The surface covered by this antibody Fv lies on TnpR, the resolvase of transposon Tn2501 from Pseudomonadota. It is largely helical, with exposed leucines and alanines set among arginines and aspartates, and loops along its edges.

Target sequence: MSRAFLYARVSTVEQTAENQIAEAKAAGFAIRPNRIITETISGSVAARQRPEFRRLLDRLEDGDVLVVTKLDRLGRSALDVRATVDALASLGVRLHCLALGGVDLTSWTPALTL

Starting design: VH: EVQLVESGGGLVQPGGSLRLSCAASGFTFSDHAMNWVRQAPGKGLEWVGDILSKDKGGTTHYAESVKGRFTISRDDSKNSLYLQMNSLKTEDTAVYYCARVVEELYDGDGEALYFDPWGQGTTVTVSS VL: DIVMTQTPLSLSVTPGQPASISCKSSQSLVFSKDRYELNWVLQKPGQSPQRLIYEASNRASGVPDRFSGSGSGTDFTLKISRVEAEDVGVYYCMQNLMGPTFGQGTKLEIK

Predicted starting complex, target first:
Amino acid sequence: MSRAFLYARVSTVEQTAENQIAEAKAAGFAIRPNRIITETISGSVAARQRPEFRRLLDRLEDGDVLVVTKLDRLGRSALDVRATVDALASLGVRLHCLALGGVDLTSWTPALTL
Amino acid sequence: EVQLVESGGGLVQPGGSLRLSCAASGFTFSDHAMNWVRQAPGKGLEWVGDILSKDKGGTTHYAESVKGRFTISRDDSKNSLYLQMNSLKTEDTAVYYCARVVEELYDGDGEALYFDPWGQGTTVTVSS
Amino acid sequence: DIVMTQTPLSLSVTPGQPASISCKSSQSLVFSKDRYELNWVLQKPGQSPQRLIYEASNRASGVPDRFSGSGSGTDFTLKISRVEAEDVGVYYCMQNLMGPTFGQGTKLEIK
Repeated sequence: MSRAFLYARVSTVEQTAENQIAEAKAAGFAIRPNRIITETISGSVAARQRPEFRRLLDRLEDGDVLVVTKLDRLGRSALDVRATVDALASLGVRLHCLALGGVDLTSWTPALTL
Repeated sequence: EVQLVESGGGLVQPGGSLRLSCAASGFTFSDHAMNWVRQAPGKGLEWVGDILSKDKGGTTHYAESVKGRFTISRDDSKNSLYLQMNSLKTEDTAVYYCARVVEELYDGDGEALYFDPWGQGTTVTVSS
Repeated sequence: DIVMTQTPLSLSVTPGQPASISCKSSQSLVFSKDRYELNWVLQKPGQSPQRLIYEASNRASGVPDRFSGSGSGTDFTLKISRVEAEDVGVYYCMQNLMGPTFGQGTKLEIK
């Protein structure tokens, strides 16, 4: 069984990751509490500059699964998201975005030509 | 002012090779992803591929129709984007445009993404 | 690949009359709440393409306010409230979510 992680970003301290955790469960992902990564930070901050996201990237290994609820969890723009997806794919990590129907973005993108 | 100027188009036989260039000026080239888009005679626009900026990994992506035959590269010291086209086919006949990707602040929440500017284009004709 | 489908492929419009172009994507273009990676591009006769609308509904700098974009999810619309002679050309919708793809184009002509 692959390890599954959830990255839950919220923009304000008033928000919590609870809705994002519930969405992942509803989509069929069973994620251990120590693999739920939360971060309160503006969506305008590039993903690779987000402290908790950077620590998550250091933890991820080949064969791991990362779940996010929306693309803006992975970057400030579609281009930043594309760079994040490329980085995850290079690590052998499969990425699912629930707002896009749970599609595996690392297998969906034609992006990483060998 | 921001400018993109393509060059290197011409007539080439099927199976041949051609290298296109796109010279950039008026902006910090190294900060931007760049695209190639083509337009066959009388047809619509078709994305060919792109290359990300180095700080985003410098990776390339290609449309299925050109994958394995075309290679995109950049030289940030020369403010230049390149398209190496190998194993050319008659269906590669088109005007080739380069386009800059712009990330613009969108309502304080993130950045919008669009192509601006587009170059004037350079014509590639693949014919026996 | 995300397939972009435009209708109609050709429009002939009397000056001063409205025009409407539909664009459908094969999957949602949602980036975040109320943000969609859908652009409109105009190619005037004999010219390079130029930006028109970004993020489904935002006019690029210098674009007249008679142009408006709307839509969400997979269904998007470009409207011109009063067509003028300089509006002739081919209009493309384009998704920017992953690996950009274009609609087939809609040729706008004056009657």

All structures and effects here are computational, with each verdict coming from a modelled interface rather than an experiment. Binder residues are marked heavy or light, unmarked residues belong to the target, and numbering runs sequentially along each chain. Each candidate is compared with the parent sequence, the best design up to that point.

What does heavy V101Q do, replacing a CDR-H3 valine that only grazes target L79?

Result: The mutation is predicted to be tolerated, and the parent sequence stays. Glutamine also just grazes L79, so this position probably contributes little. Elsewhere, light F31 loses its backbone hydrogen bonds to L71 and D72 at no evident cost.

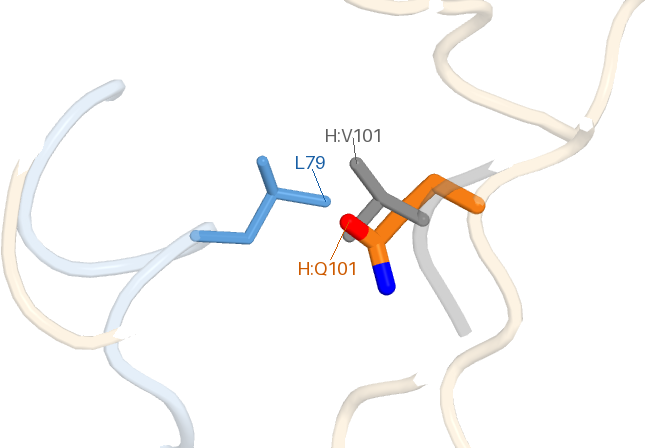
Heavy V101Q beside target L79, with the old side chain in gray, the new one in orange and the target in blue. Throughout, dashed lines are the polar contacts of just the one model drawn; only those that persist from model to model count as bonds in the text.

Heavy K56, in CDR-H2, lies against L79, D80 and A83, close to the like charge of R76. How does heavy K56G fare?

Result: Predicted binding is about the same, and the mutation is not kept. Glycine only brushes R48 and A83, while heavy E103 trades its hydrogen bond to S77 for a salt bridge with R76. Relief from repulsion may offset the lost packing.

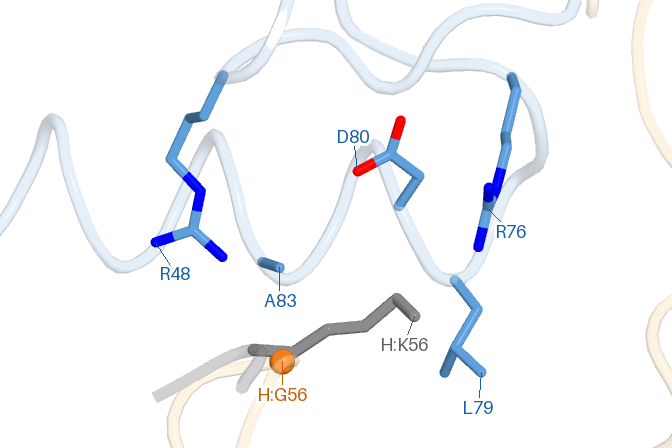
Heavy K56G with target R48, R76, L79, D80 and A83.

What about light V30W/S32H/L97I? The valine skims L71, A99 and L100, the serine rests on D72, and the leucine meets L71 and L100.

Result: The predicted effect is neutral, so the parent sequence stands. Tryptophan reaches K70, histidine hydrogen-bonds to D72, and isoleucine keeps L71 but leaves L100. Light F31 loses its backbone hydrogen bonds, and gains and losses may simply cancel.

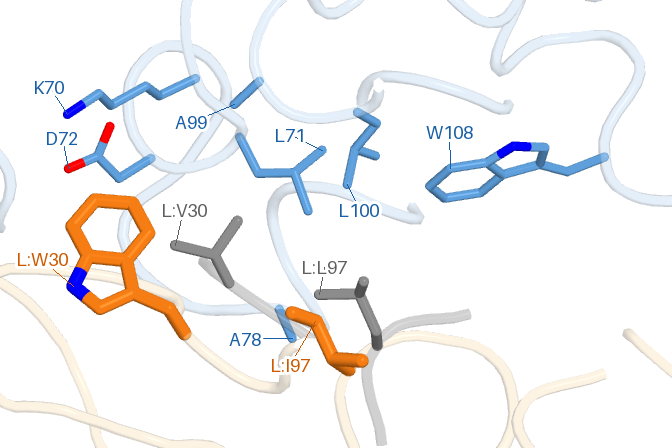
Light V30W and L97I among target K70, L71, D72, A99 and L100.

Light Q27, in CDR-L1, makes only glancing contact with W108. What follows from light Q27F?

Result: Predicted stability hardly moves, and glutamine stays. The ring settles against L100, V103 and P110, which suggests that extra hydrophobic contact at this edge is worth little.

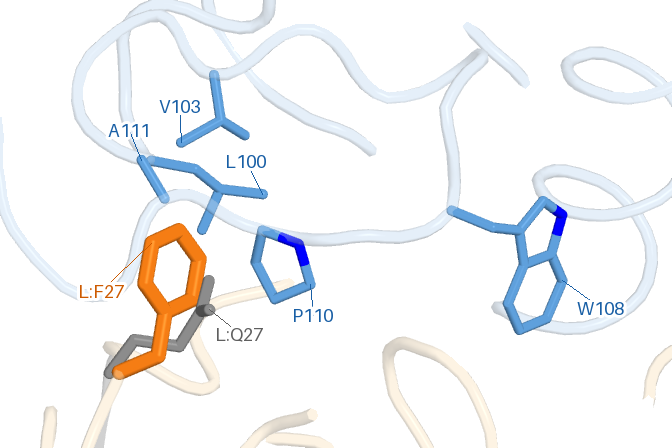
Light Q27F near target L100, V103, W108 and P110.

How does heavy D109G/L113I with light F31W compare? Heavy D109 skims G43 and S44, and heavy L113 sits on A78 and L79. Light F31 nestles among L71, D72, R76, S77, A78 and V81, with backbone hydrogen bonds to L71 and D72.

Result: This candidate is predicted to weaken binding and is dropped. Glycine barely reaches S44, isoleucine shifts to S77 and L79, and heavy L52 leaves L79. Tryptophan adds G75 but loses the backbone bonds. The larger ring may fit poorly, although those bonds disappear harmlessly in earlier candidates and no single mutation can be blamed.

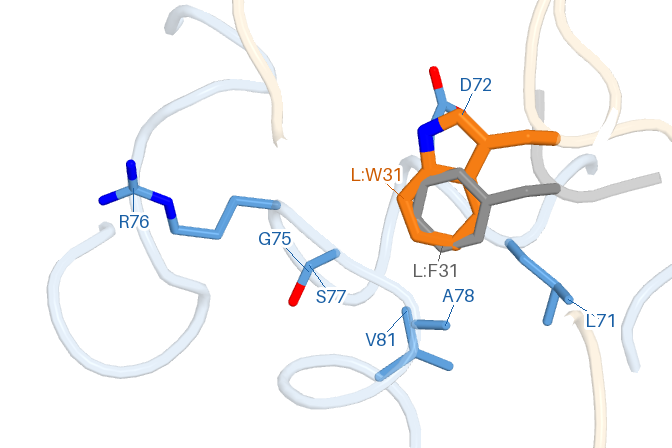
Light F31W amid target L71, D72, G75, R76, S77, A78 and V81.

Heavy E103, in CDR-H3, hydrogen-bonds to S77 and leans on L79. What happens with heavy E103S?

Result: Serine is predicted to be tolerated but is not adopted. It makes no lasting contact with the target, and heavy L52 slips off L79. In this parent sequence, the glutamate's contacts appear dispensable.

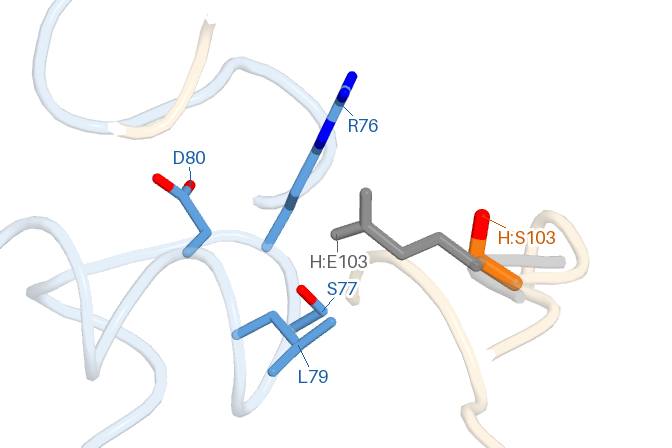
Heavy E103S with target R76, S77, L79 and D80.

Heavy E111, in the same loop, holds R76 through packing, a salt bridge and a backbone hydrogen bond. What does heavy E111Y do?

Result: It is predicted to strengthen binding, and this candidate becomes the parent sequence. Tyrosine keeps the backbone bond and lies against both R76 and S44. Heavy E103 now forms a salt bridge with R76, heavy D109 hydrogen-bonds to the G43 backbone, and heavy H61 reaches L112. The likely benefit is that the ring covers more surface while another acid takes over pairing with the arginine.

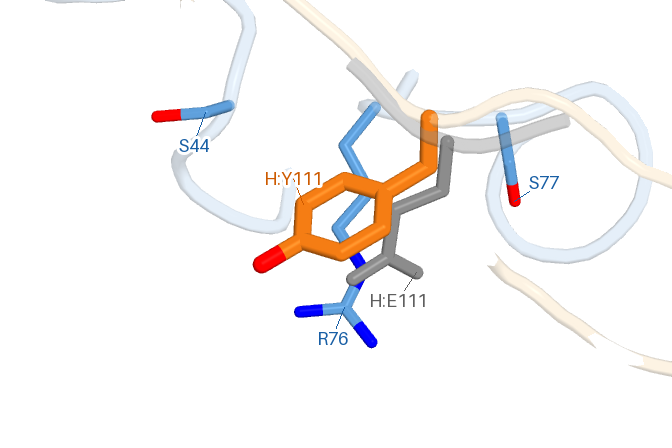
Heavy E111Y beside target S44, R76 and S77.

Heavy D50, in CDR-H2, forms a salt bridge with R82. Does lengthening it with heavy D50E matter?

Result: Little change in binding is predicted, so aspartate remains. Glutamate keeps the bridge and packs against R82, which gains hydrogen bonds from light N96 and the light L97 backbone, while light M98 leaves V85. Either acid seems able to serve here.

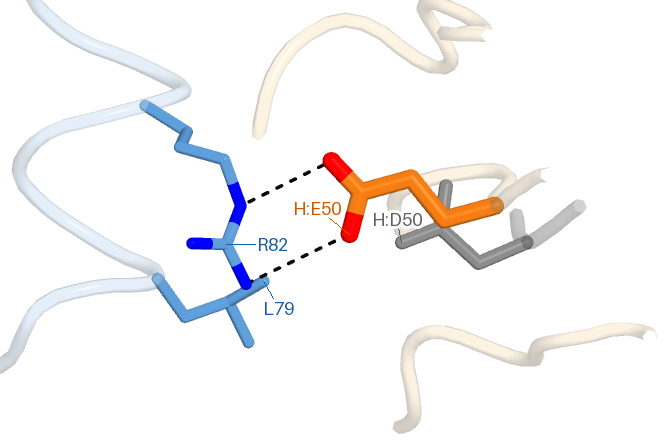
Heavy D50E with target L79 and R82.

Heavy E103 now pairs with R76, hydrogen-bonds to S77 and lies against S77 and L79. What comes of heavy E103L?

Result: The predicted effect is negative, and the parent sequence is retained. Leucine touches L79 but cannot make either polar interaction. Since serine is tolerated in the earlier background, either a bulky nonpolar group suits this polar spot poorly, or the glutamate matters more once heavy E111 is gone.

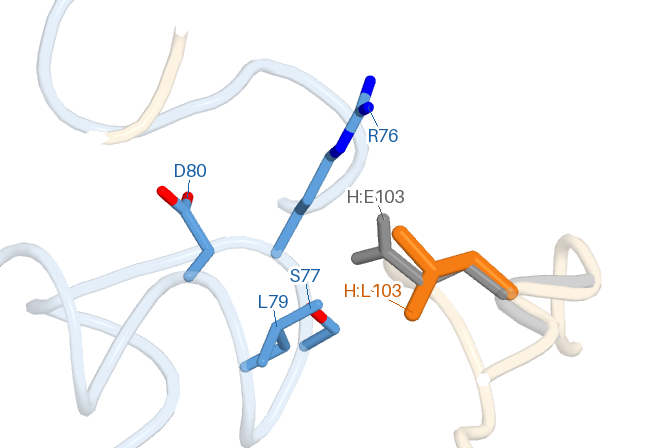
Heavy E103L near target R76, S77, L79 and D80.

And what of heavy E103Y, which puts an aromatic ring in place of that same partner of R76, S77 and L79?

Result: It is predicted to destabilize the complex greatly and is discarded. Tyrosine keeps only the L79 contact, heavy A33 loses L79, and heavy D109 loses its bond to G43. The ring probably disturbs its neighbours as well as leaving R76 without its salt bridge.

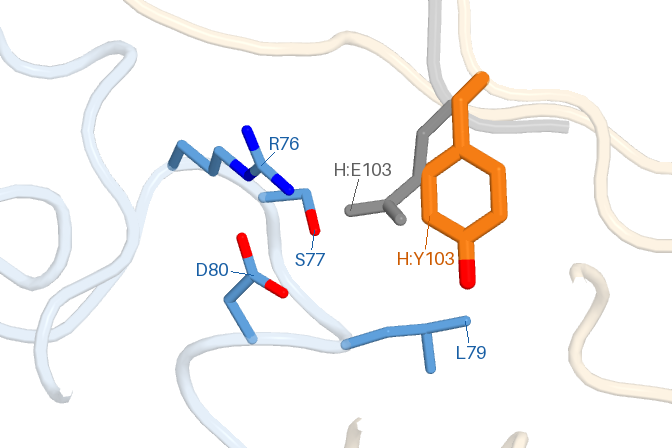
Heavy E103Y alongside target R76, S77, L79 and D80.

Light L97, in CDR-L3, contacts L71 and L100. How does light L97I fare on its own?

Result: The mutation is predicted to be advantageous and enters the parent sequence. Isoleucine keeps L71 but not L100, and heavy H61 leaves L112. Branching nearer the backbone may suit this loop, but the contacts do not explain the gain.

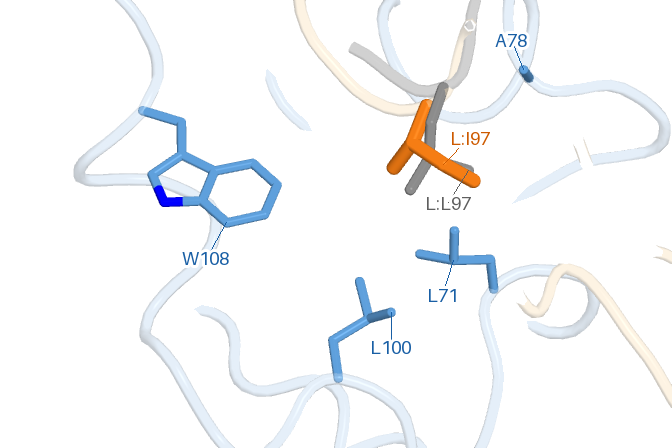
Light L97I with target L71, A78, L100 and W108.

What happens when heavy L52M/E103F joins light F31Q? Heavy L52 rests on L79 and A83, heavy E103 engages R76, S77 and L79, and light F31 spans the patch from L71 to V81.

Result: The combination is predicted to be severely damaging and is set aside. The binder cannot be placed on the target with confidence, so no new contacts can be described. Phenylalanine at heavy 103 is a plausible cause, given leucine and tyrosine there, but the other mutations may share the blame.

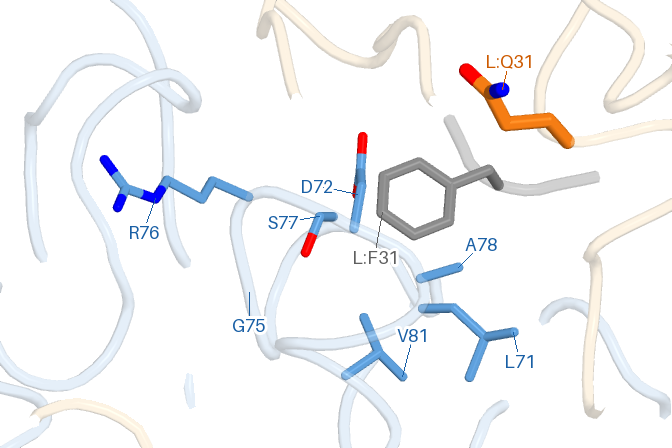
Light F31Q with target L71, D72, R76, S77, A78 and V81.

Heavy G110, in CDR-H3, only skirts G43, S44 and R76. What does adding a side chain with heavy G110T do?

Result: Threonine is predicted to be tolerated, and the parent sequence is unchanged. It makes firmer contact with G43 and R76, so there seems to be room here but little reward for filling it.

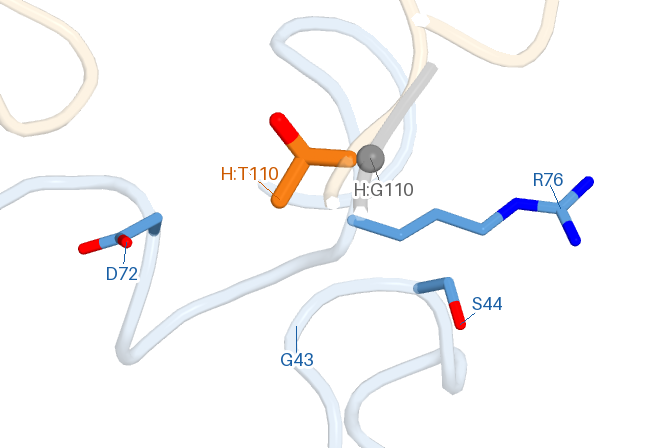
Heavy G110T near target G43, S44, D72 and R76.

Heavy L113 lies on the nonpolar pair A78 and L79. How does a charge fare there, in heavy L113D?

Result: The predicted effect is neutral, and the candidate is not adopted. Aspartate still touches both residues and hydrogen-bonds to the L79 backbone. That bond may compensate for weaker hydrophobic packing, as heavy L52 and heavy E103 both lose L79.

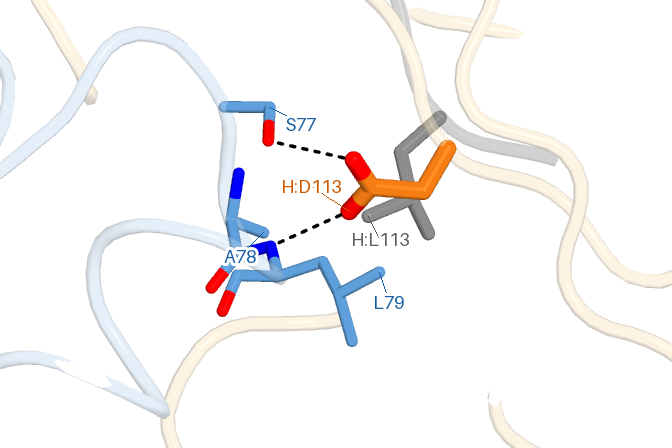
Heavy L113D beside target S77, A78 and L79.

What about heavy K56Y/L113D with light E37L? Heavy K56 lies on L79, D80 and A83 near the positive R76, heavy L113 covers A78 and L79, and light E37 touches A78.

Result: Together they are predicted to stabilize the complex, and all pass into the parent sequence. Tyrosine keeps the lysine's packing partners, adds R48 and removes the like charge. Aspartate touches A78 and bonds to the L79 backbone, while leucine gives A78 a nonpolar neighbour. Elsewhere, light Q27 bonds to the L100 backbone and light I97 reaches L100 and W108. Because heavy L113D alone is neutral, the gain probably needs one or both of the other mutations, whose shares cannot be separated.

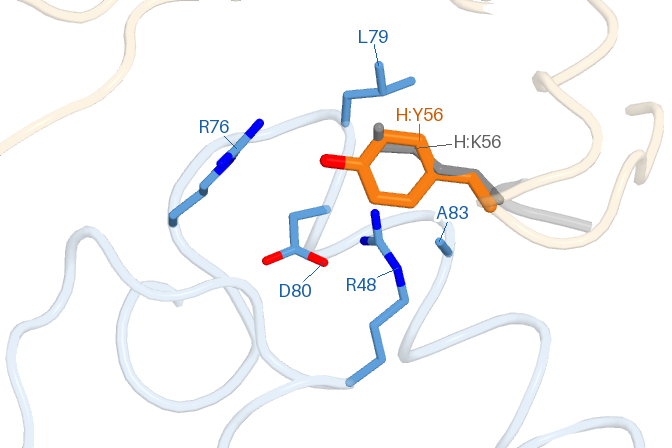
Heavy K56Y among target R48, R76, L79, D80 and A83.

Heavy D50 pairs with R82, heavy D113 meets A78 and the L79 backbone, and light M98 lies against R82, V85 and W108. What follows from heavy D50E/D113T with light M98L?

Result: Binding is predicted to stay about level, so none is kept. Glutamate preserves the salt bridge, threonine only grazes S77, A78 and L79, and leucine exchanges V85 for L105. Light N96 gains a hydrogen bond to R82 as heavy H61 loses its own, and such trades may balance out.

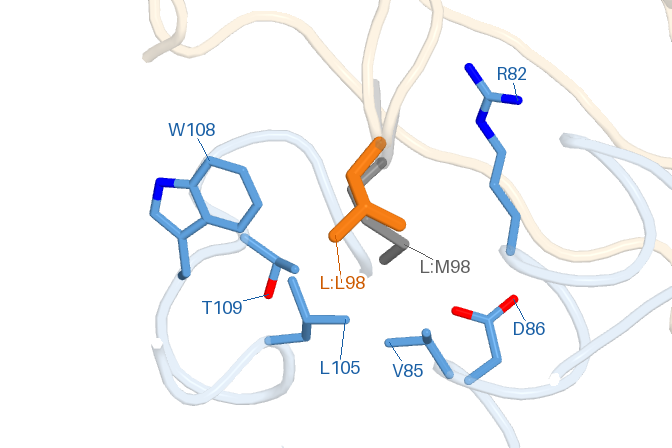
Light M98L with target R82, V85, L105 and W108.

Light S28, in CDR-L1, sits just within reach of A99 and L100. What does light S28Y do?

Result: No appreciable change in stability is predicted, and serine stays. Tyrosine lies against L100, but light Q27 loses its hydrogen bond to that residue's backbone, so one contact may merely replace another.

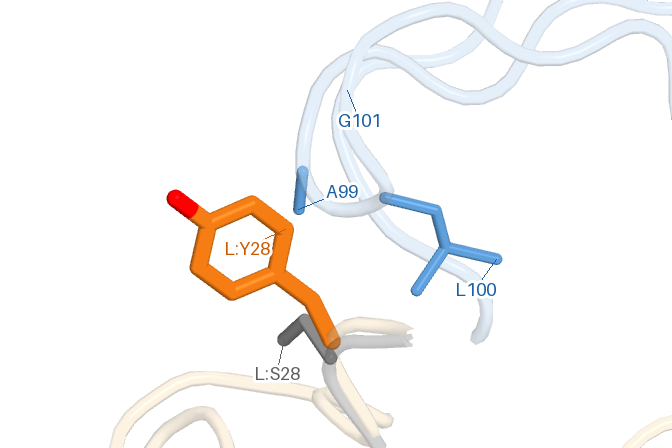
Light S28Y beside target A99, L100 and G101.

The best design overall carries heavy K56Y/E111Y/L113D and light E37L/L97I. It is predicted to bind far better than the starting design, and its interface is modelled with confidence.

Final design: VH: EVQLVESGGGLVQPGGSLRLSCAASGFTFSDHAMNWVRQAPGKGLEWVGDILSKDYGGTTHYAESVKGRFTISRDDSKNSLYLQMNSLKTEDTAVYYCARVVEELYDGDGYADYFDPWGQGTTVTVSS VL: DIVMTQTPLSLSVTPGQPASISCKSSQSLVFSKDRYLLNWVLQKPGQSPQRLIYEASNRASGVPDRFSGSGSGTDFTLKISRVEAEDVGVYYCMQNIMGPTFGQGTKLEIK

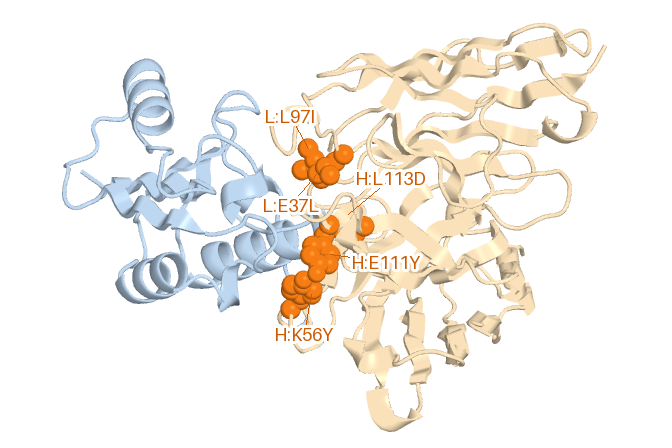
The whole final complex, with the target in pale blue, the binder in pale orange and the side chains that differ from the start as orange spheres.

What, then, does this target want from a binder? The predictions favor acidic partners for its arginines. R76 takes a glutamate at heavy 103, with a tyrosine at heavy 111 packed alongside. R82 takes either acid at heavy 50, while heavy H61 hydrogen-bonds to R82 and joins heavy T59 in bonding to D86.

Around these polar contacts, the predictions favor nonpolar cover: heavy A33 on L79, heavy L52 on A83, light F31 across the patch from L71 to V81, isoleucine at light 97 against L71, and light M98 by W108. Tyrosine at heavy 56, aspartate at heavy 113 and leucine at light 37 are favored as a group along the helix from A78 to A83.

Extra bulk at light 27, light 28 or heavy 110 brings no predicted benefit. Replacing light F31 calls for caution, although it is only tested alongside other mutations. The clearest thing to avoid, by these predictions, is a bulky hydrophobic or aromatic side chain at heavy 103 when that position supplies the charge partner for R76.